# Designing a minibinder for a Paenibacillus ESAT-6-like protein

Target, an ESAT-6-like protein from Paenibacillus: MPTPQEIRRQAANVNSAAEDVRREQSKNDSSAGQSSTWWKGEAGDTYRKEYAEISQEITKLLNRLRDLQSQLSRLAAGVQRADEERARARAAEEAAQRALAAAAKKK

Starting binder: LKELLKKVKEIAKMTVKVEKLVAGSKFQSPSNEKIVKKLKEIVKALKKIADIIAPLVPEEEAEEAAAKKGSKNN

Folding the sequences together gives this model.
């Protein structure tokens, strides 16, 4: 299986899942914000504080995944370039072998 | 490239940590279950990426591959 295509495919899977996480986080943000209107007091304050900490960790993770996506894209391009260089070298070797065989026939 | 492999592994560990935080949260919502599921998918994808990158690390993987009987693709 071609390595650059697999890297790109897995990075896309990560990006899609990360977008889904951000969407669900937005829903949770809205619910946590609205809870302050009906759930007051120490228990409610503790609930919102714990959620805020978890939400912050999710955001930090999503930012790290975004940076990683950029690095994976550059890796996939580099691997593809190396594969293309190797293919050119193989084609040149095969052409030389064909030329040698053709020369032998003419003799 | 070694640095990128380490980063992938670190982010996978962070993803598991965040998944556990969400799963153990006293804040219960249907969105939490979806977040946990998606984080598990991200961990799986990151592990696959690490498996793809590991053979590309030249110094240790070249010697390790020679010492092992190829129990994994190089």
């Amino acid at each position: 299986m071609p390595t650059p295509q697999e890297i790109r495919r897995q990075a896309a899977n990560v990006n899609s899942a990360a977008e889904d996480v951000r969407r669900e986080q937005s829903k949770n943000d809205s619910s946590a914000g609205q809870s302050s209107t009906w759930w007051k007091g120490e228990a409610g304050d503790t609930y919102r504080k714990e959620y805020a900490e978890i939400s912050q960790e999710i955001t930090k993770l999503l930012n790290r995944l975004r940076d990683l996506q950029s690095q994976l894209s550059r890796l996939a391009a580099g691997v593809q370039r190396a594969d293309e260089e190797r293919a050119r070298a193989r084609a040149a070797e095969e052409a030389a072998q064909r030329a040698l065989a053709a020369a032998a026939k003419k003799k | 490239l070694k640095e990128l492999l380490k980063k992938v592994k670190e982010i996978a560990k962070m993803t598991v940590k965040v998944e556990k935080l969400v799963a153990g949260s006293k804040f219960q919502s249907p969105s939490n279950e979806k977040i946990v599921k998606k984080l598990k998918e991200i961990v799986k994808a990151l592990k696959k990426i690490a498996d793809i990158i590991a053979p590309l690390v030249p110094e240790e993987e070249a010697e390790e591959a020679a010492a092992k009987k190829g129990s994994k693709n190089n």

All structures and binding outcomes here are computed predictions, not measurements.

## Round 1

Problem: What does S31F, in the binder's helix 2, do to predicted binding?

Solution: It is reduced, so the starting design remains the parent, the best design so far. Serine hydrogen-bonds to target E24. Phenylalanine gives up that bond and packs against target E24, Q25, N28, Y51 and I58, while binder F27 loses N28 and Y51. The new ring may be displacing an existing one.

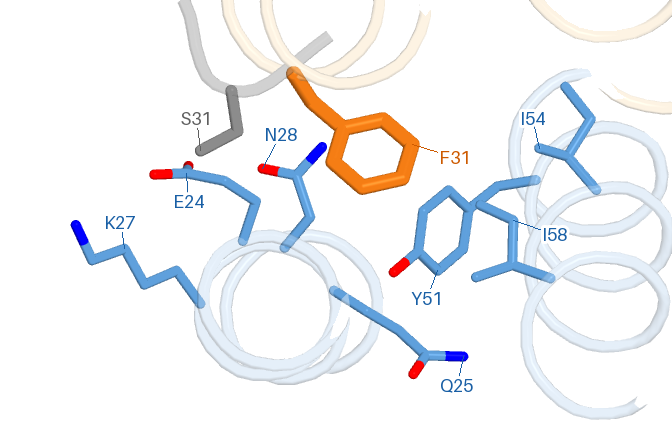
S31F near target E24, N28 and Y51, with the old side chain gray, the new one orange and target residues blue. Only one of the repeated predictions is pictured each time, with dashes for its possible hydrogen bonds; a bond that most other predictions lack is treated as absent in the text.

## Round 2

Problem: How do two larger side chains fare, V22M in helix 1 and I49W in helix 2?

Solution: The variant greatly underperforms in silico and is dropped. In the parent, V22 meets target I58, and I49 meets target Q10 and L72. The variant cannot be placed reliably on the target, so its contacts are unknown. Crowding at either site is plausible.

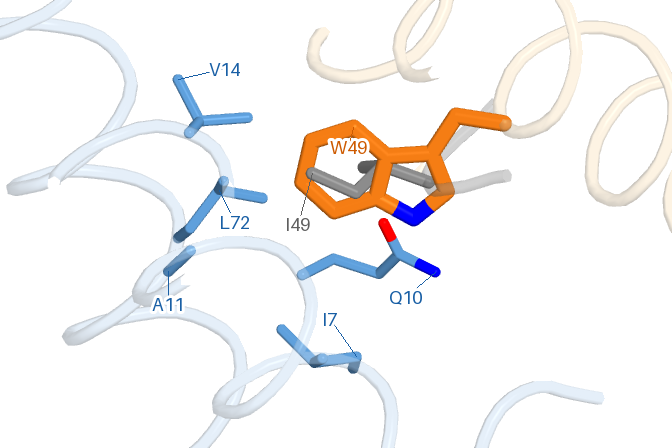
I49W with target I7, Q10, V14 and L72.

## Round 3

Problem: What follows from I42L and K48H, both in helix 2?

Solution: Predicted binding is reduced, and the parent stays. Leucine keeps target A17 and L65 and adds V14, while histidine keeps lysine's contact with target Q10. Binder K38 loses target A17. These small shifts do not clearly explain the decline.

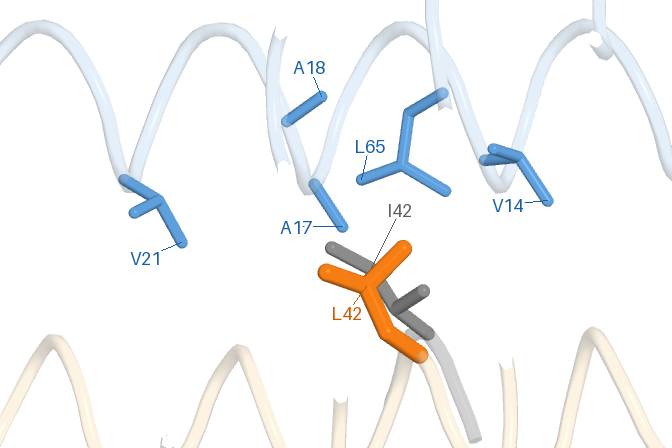
I42L with target V14, A17 and L65.

## Round 4

Problem: I52R puts a positive charge late in helix 2. What is the effect?

Solution: This swap underperforms in silico and is discarded. Isoleucine lies against target E6 and I7. Arginine might seem a natural partner for that glutamate, but no dependable bound structure emerges. The site may prefer a compact nonpolar group.

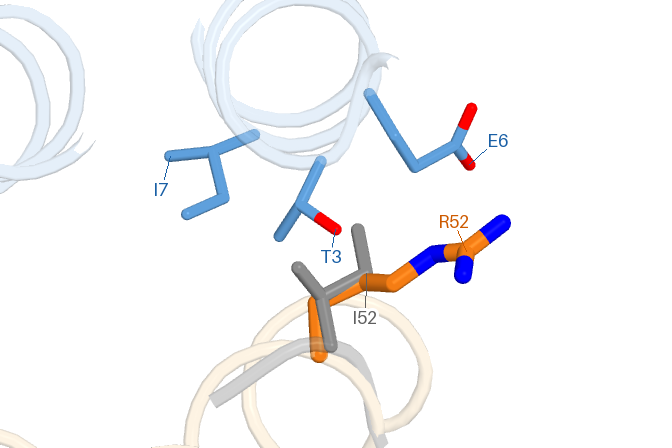
I52R with target T3, E6 and I7.

## Round 5

Problem: How does the design respond to I35K, I42M and K48Y along helix 2?

Solution: Predicted binding is sharply reduced, so none is kept. The parent's I35 touches target E24, its I42 target A17 and L65, and its K48 target Q10. The variant's placement is too uncertain to read. Putting a charge on the helix's nonpolar face could be costly, though any of the swaps may be responsible.

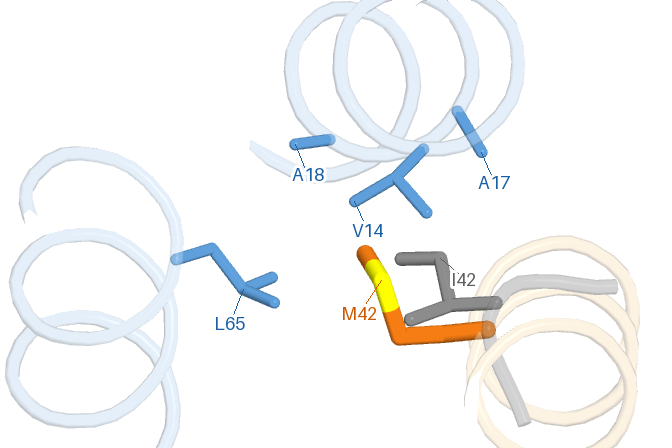
I42M, overlaid on the parent's pose, with target V14, A17, A18 and L65.

## Round 6

Problem: What happens with L21K in helix 1 and N32S in helix 2?

Solution: The pair outperforms the parent in silico, and both swaps carry forward. Leucine rested on target E57, whereas lysine only grazes I54 and E57. Serine preserves asparagine's hydrogen bond to target N28, and binder I42 gains target A18. The shorter serine may let helix 2 settle closer, and lysine may suit the acidic surroundings, but neither effect is isolated.

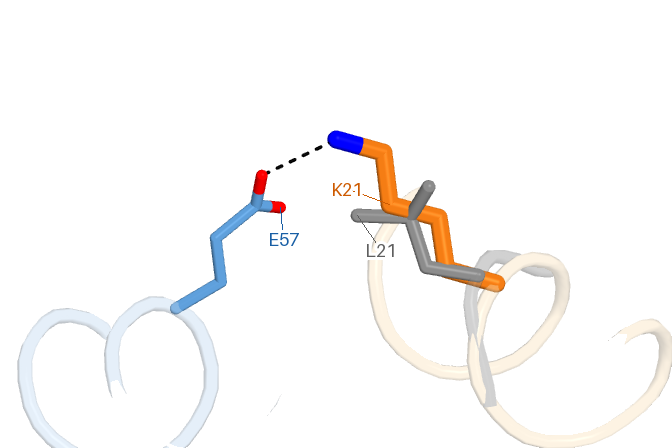
L21K beside target E57.

## Round 7

Problem: Where do K21G in helix 1 and I42L in helix 2 leave predicted binding?

Solution: It is greatly reduced, and both are dropped. Glycine retains only a faint touch on target I54, and leucine trades target A18 for V14. Binder L56 gains target L75, but binder L4 loses target L72, and binder K7 loses target L68 and its hydrogen bond to Q71. Glycine may loosen helix 1. I42L has also now appeared in two unfavorable pairs, though never alone.

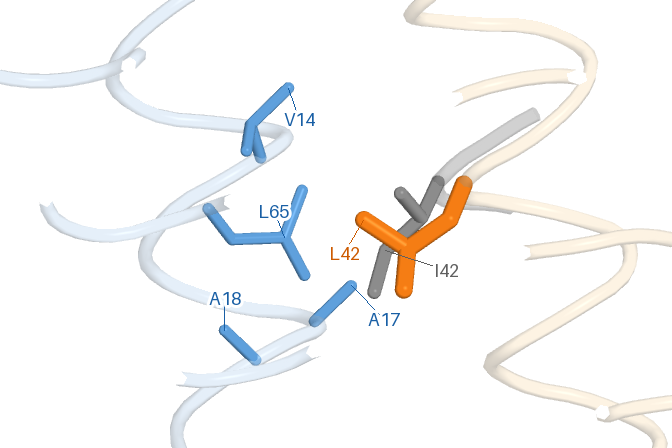
I42L with target V14, A17, A18 and L65.

## Round 8

Problem: What comes of K26R in the connecting loop and A45G in helix 2?

Solution: Predicted binding is essentially unchanged, so the parent stands. Lysine brushed target E50, while arginine finds no lasting partner. Glycine, like alanine, scarcely reaches target Q10 and V14. Binder L4 loses target L72 at little apparent cost. Both swapped side chains probably contributed little.

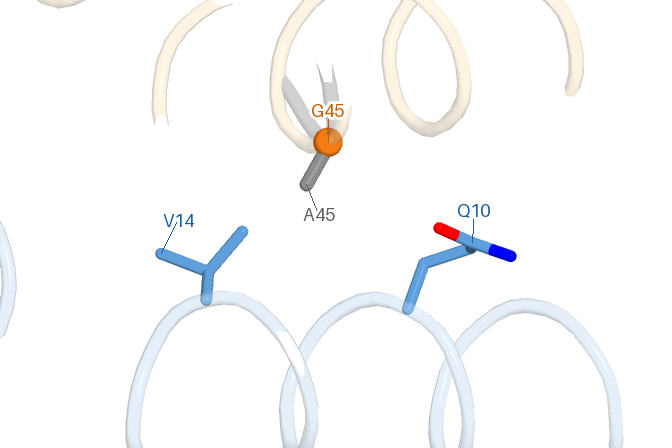
A45G near target Q10 and V14.

## Round 9

Problem: Helix 2 receives K38N, K48M and I53L. How does it compare?

Solution: The variant roughly matches the parent in silico and is not adopted. Asparagine keeps target A17 and V21 but forfeits lysine's salt bridge to D20. Methionine still meets target Q10, and leucine touches target L75 more lightly than isoleucine did. Binder I35 gains target Q25, while binder K7 loses its bridge to target D67. These salt bridges seem dispensable, unless other changes compensate.

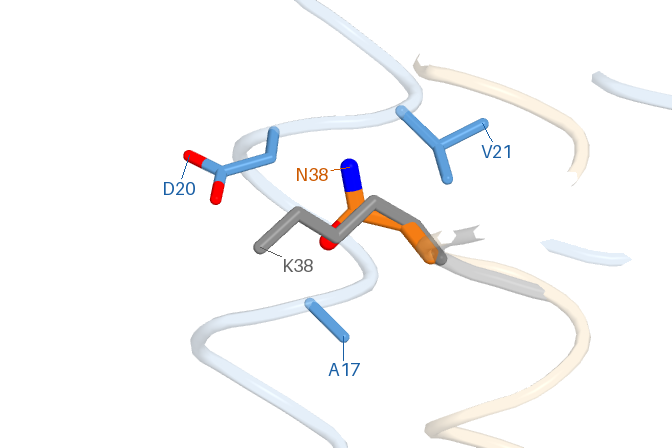
K38N with target A17, D20 and V21.

## Round 10

Problem: What is the result of S32G and I49N in helix 2?

Solution: The design underperforms heavily in silico and is set aside. The parent's S32 hydrogen-bonds to target N28, and its I49 sits against target Q10 and L72. No trustworthy complex is predicted for the variant. Glycine removes a hydroxyl and asparagine brings a polar group toward a leucine, so either could do harm.

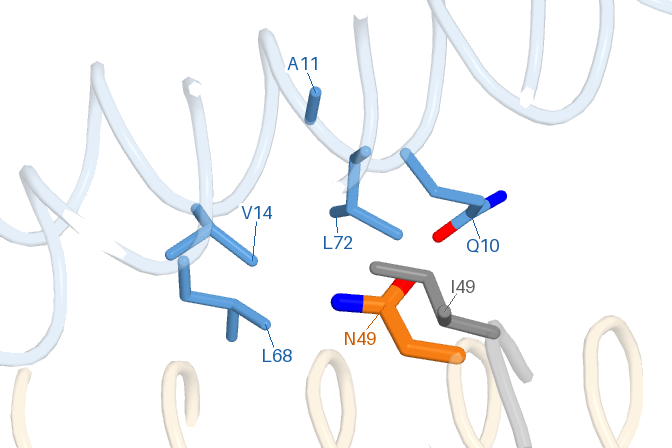
I49N with target Q10, V14, L68 and L72.

## Round 11

Problem: In helix 1, K7E reverses a charge and K21L restores a leucine. What changes?

Solution: Predicted binding stays about level, and the parent is retained. Binder K7 formed a salt bridge with target D67, packed against L68 and Q71, and hydrogen-bonded to Q71. Glutamate pairs with target R64 instead, while leucine again rests on target E57. With both charges nearby on the target, binder position 7 can apparently take either sign.

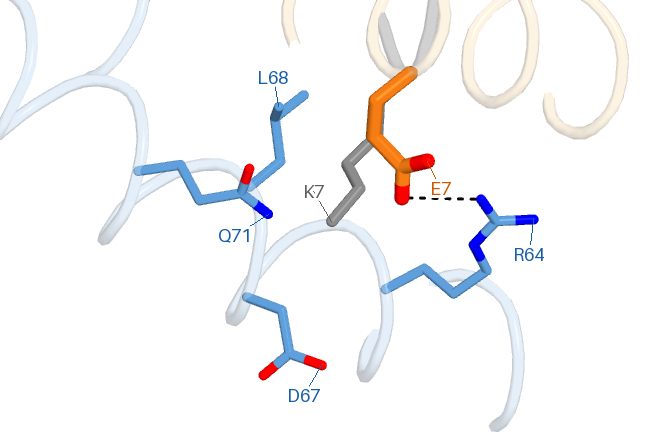
K7E with target R64, D67, L68 and Q71.

## Round 12

Problem: How do T15M in helix 1 and I49Y in helix 2 perform?

Solution: They underperform by a wide margin in silico and are discarded. Threonine contacted target L61, and isoleucine target Q10 and L72; the new side chains cannot be located with confidence. Tryptophan, asparagine and tyrosine at binder position 49 have all accompanied large losses. That suggests a need for a medium-sized aliphatic residue, although each came with another swap.

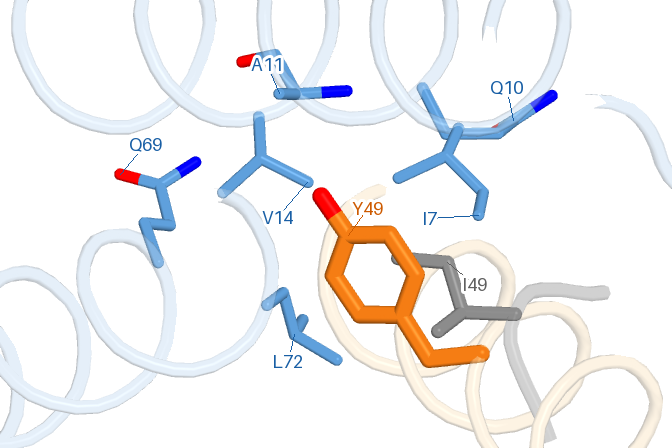
I49Y with target I7, Q10, V14 and L72.

## Round 13

Problem: What does P58A, far along helix 2, do on its own?

Solution: Predicted binding is improved, making this the new parent. Neither proline nor alanine holds a contact with the target, and binder M14 loses its packing against target R64, so contacts do not explain the gain. Alanine supplies the backbone hydrogen-bond donor that proline lacks and may steady the helix.

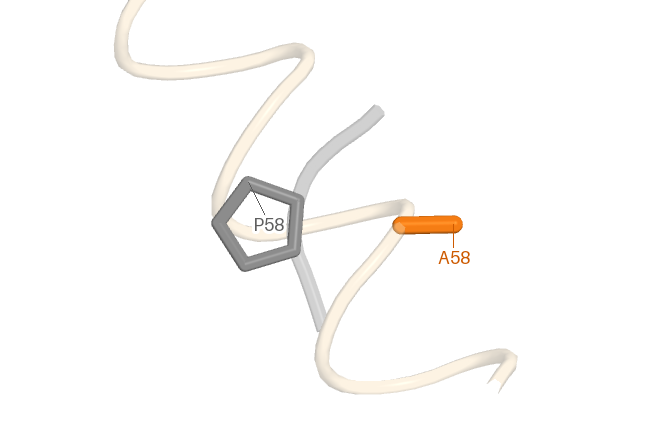
P58A, with no target residue near enough to draw.

## Round 14

Problem: What if K7E in helix 1 is paired with K34T in helix 2?

Solution: The two designs are about even in silico, so neither swap is kept. Binder position 7 again exchanges target D67, L68 and Q71 for a salt bridge with R64, and binder M14 regains that arginine. Threonine keeps target E24 while removing a positive charge near target K27. Relieving that likely repulsion brings no net gain in this pairing.

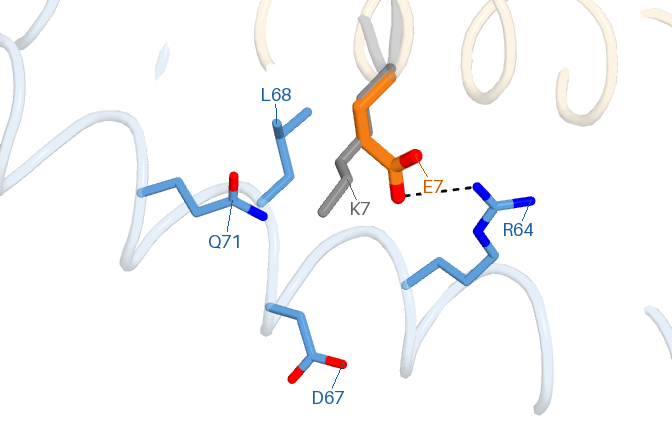
K7E among target R64, D67, L68 and Q71.

## Round 15

Problem: How does helix 2 take K34I and P55V?

Solution: The variant outperforms the parent in silico and replaces it. Isoleucine stays against target E24 without lysine's like charge near target K27. Valine, like the proline before it, has no stable target contact, but neighboring binder L56 now reaches target T3 and L75. Removing proline may help this stretch lie along the target, though the two swaps cannot be credited separately.

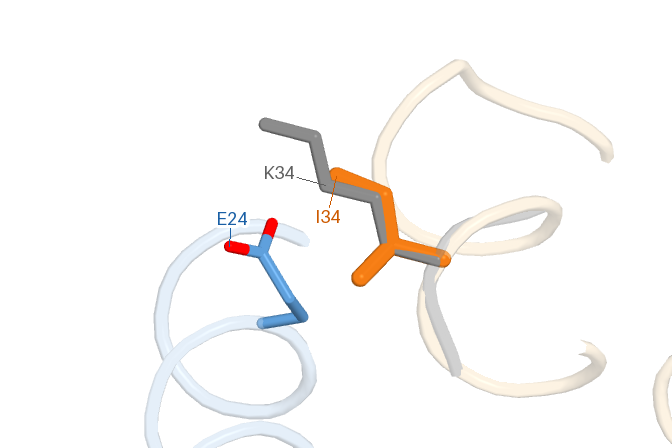
K34I beside target E24.

## Round 16

Problem: What is the effect of K7E with V18I, both in helix 1?

Solution: There is little change in predicted binding, and the parent stays. Glutamate bridges to target R64 in place of lysine's contacts with D67 and Q71. Isoleucine keeps valine's partners, target I58 and L61, and adds E57. Binder K21 gains target I54, but binder V22 and I35 both lose target I58. The gains and losses may cancel.

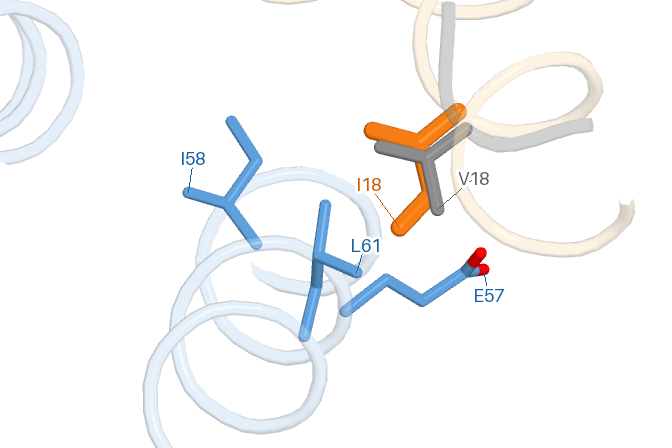
V18I with target E57, I58 and L61.

## Round 17

Problem: What happens when K7E joins G24D and S25P in the connecting loop?

Solution: Predicted binding is improved, and all three swaps are kept. Glutamate again pairs with target R64 rather than D67 and Q71. Binder position 24 has no steady target contact before or after, and proline loses serine's slight touch on target I54. Nearby, however, binder K26 forms a salt bridge with target E50, binder F27 packs against that glutamate, and binder K21 gains target I54.

Earlier variants containing K7E were all neutral, which points to the loop swaps without proving their role. Replacing glycine and adding proline may hold the loop in a shape that presents its other side chains well.

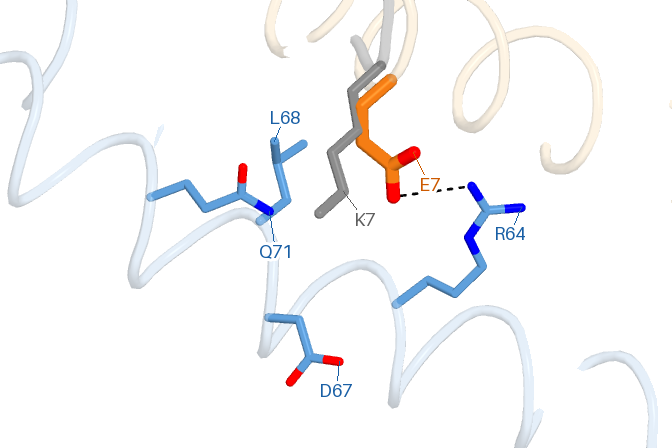
K7E alongside target R64, D67, L68 and Q71.

## What this target wants from a binder

The round 17 design is the overall best and far outperforms the start in silico. It carries K7E, L21K, G24D, S25P, N32S, K34I, P55V and P58A, and its interface is predicted with confidence.

Final binder: LKELLKEVKEIAKMTVKVEKKVADPKFQSPSSEIIVKKLKEIVKALKKIADIIAVLVAEEEAEEAAAKKGSKNN

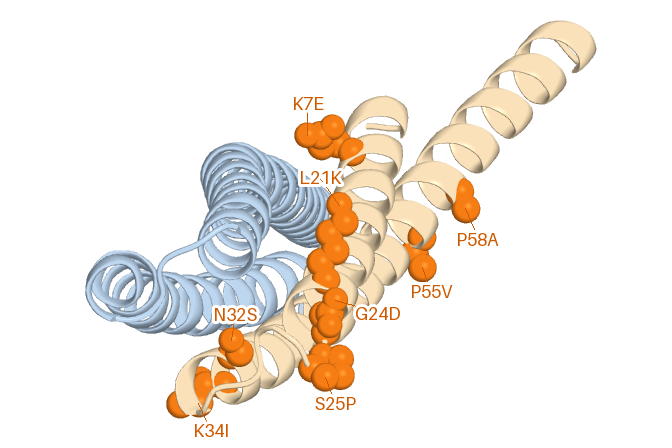
The final complex, with the target pale blue, the binder pale orange and side chains that differ from the start as orange spheres.

The predictions favor two helices presenting a largely aliphatic face. On helix 1, binder L4, V8, I11, M14, V18 and V22 follow the target's I58, L61, L65, L68 and L75, although most of these binder positions were never varied. On helix 2, isoleucine is favored at position 42 against target V14, A17, A18 and L65, at 49 against target Q10 and L72, and at 52 against target E6 and I7. Every variant altering one of these three underperforms in silico, though only position 52 was changed alone. Binder I35, I53 and L56 extend this face.

Around the loop, the predictions favor small polar side chains at binder positions 31 and 32, hydrogen-bonding to target E24 and N28, with binder F27 against target Y47 and Y51. Charges at the edge seem more flexible: binder E7, K21, K26 and K38 pair with target R64, E57, E50 and D20 respectively, yet each position took another residue in a neutral variant.

Backbone shape appears to matter too, since predicted gains accompany removing prolines from helix 2 and adding one to the loop. The predictions argue against a bulky ring at binder position 31 and arginine at 52 and, less directly, against aromatic or polar residues at 49, lysine at 35, and glycine at 21 or 32.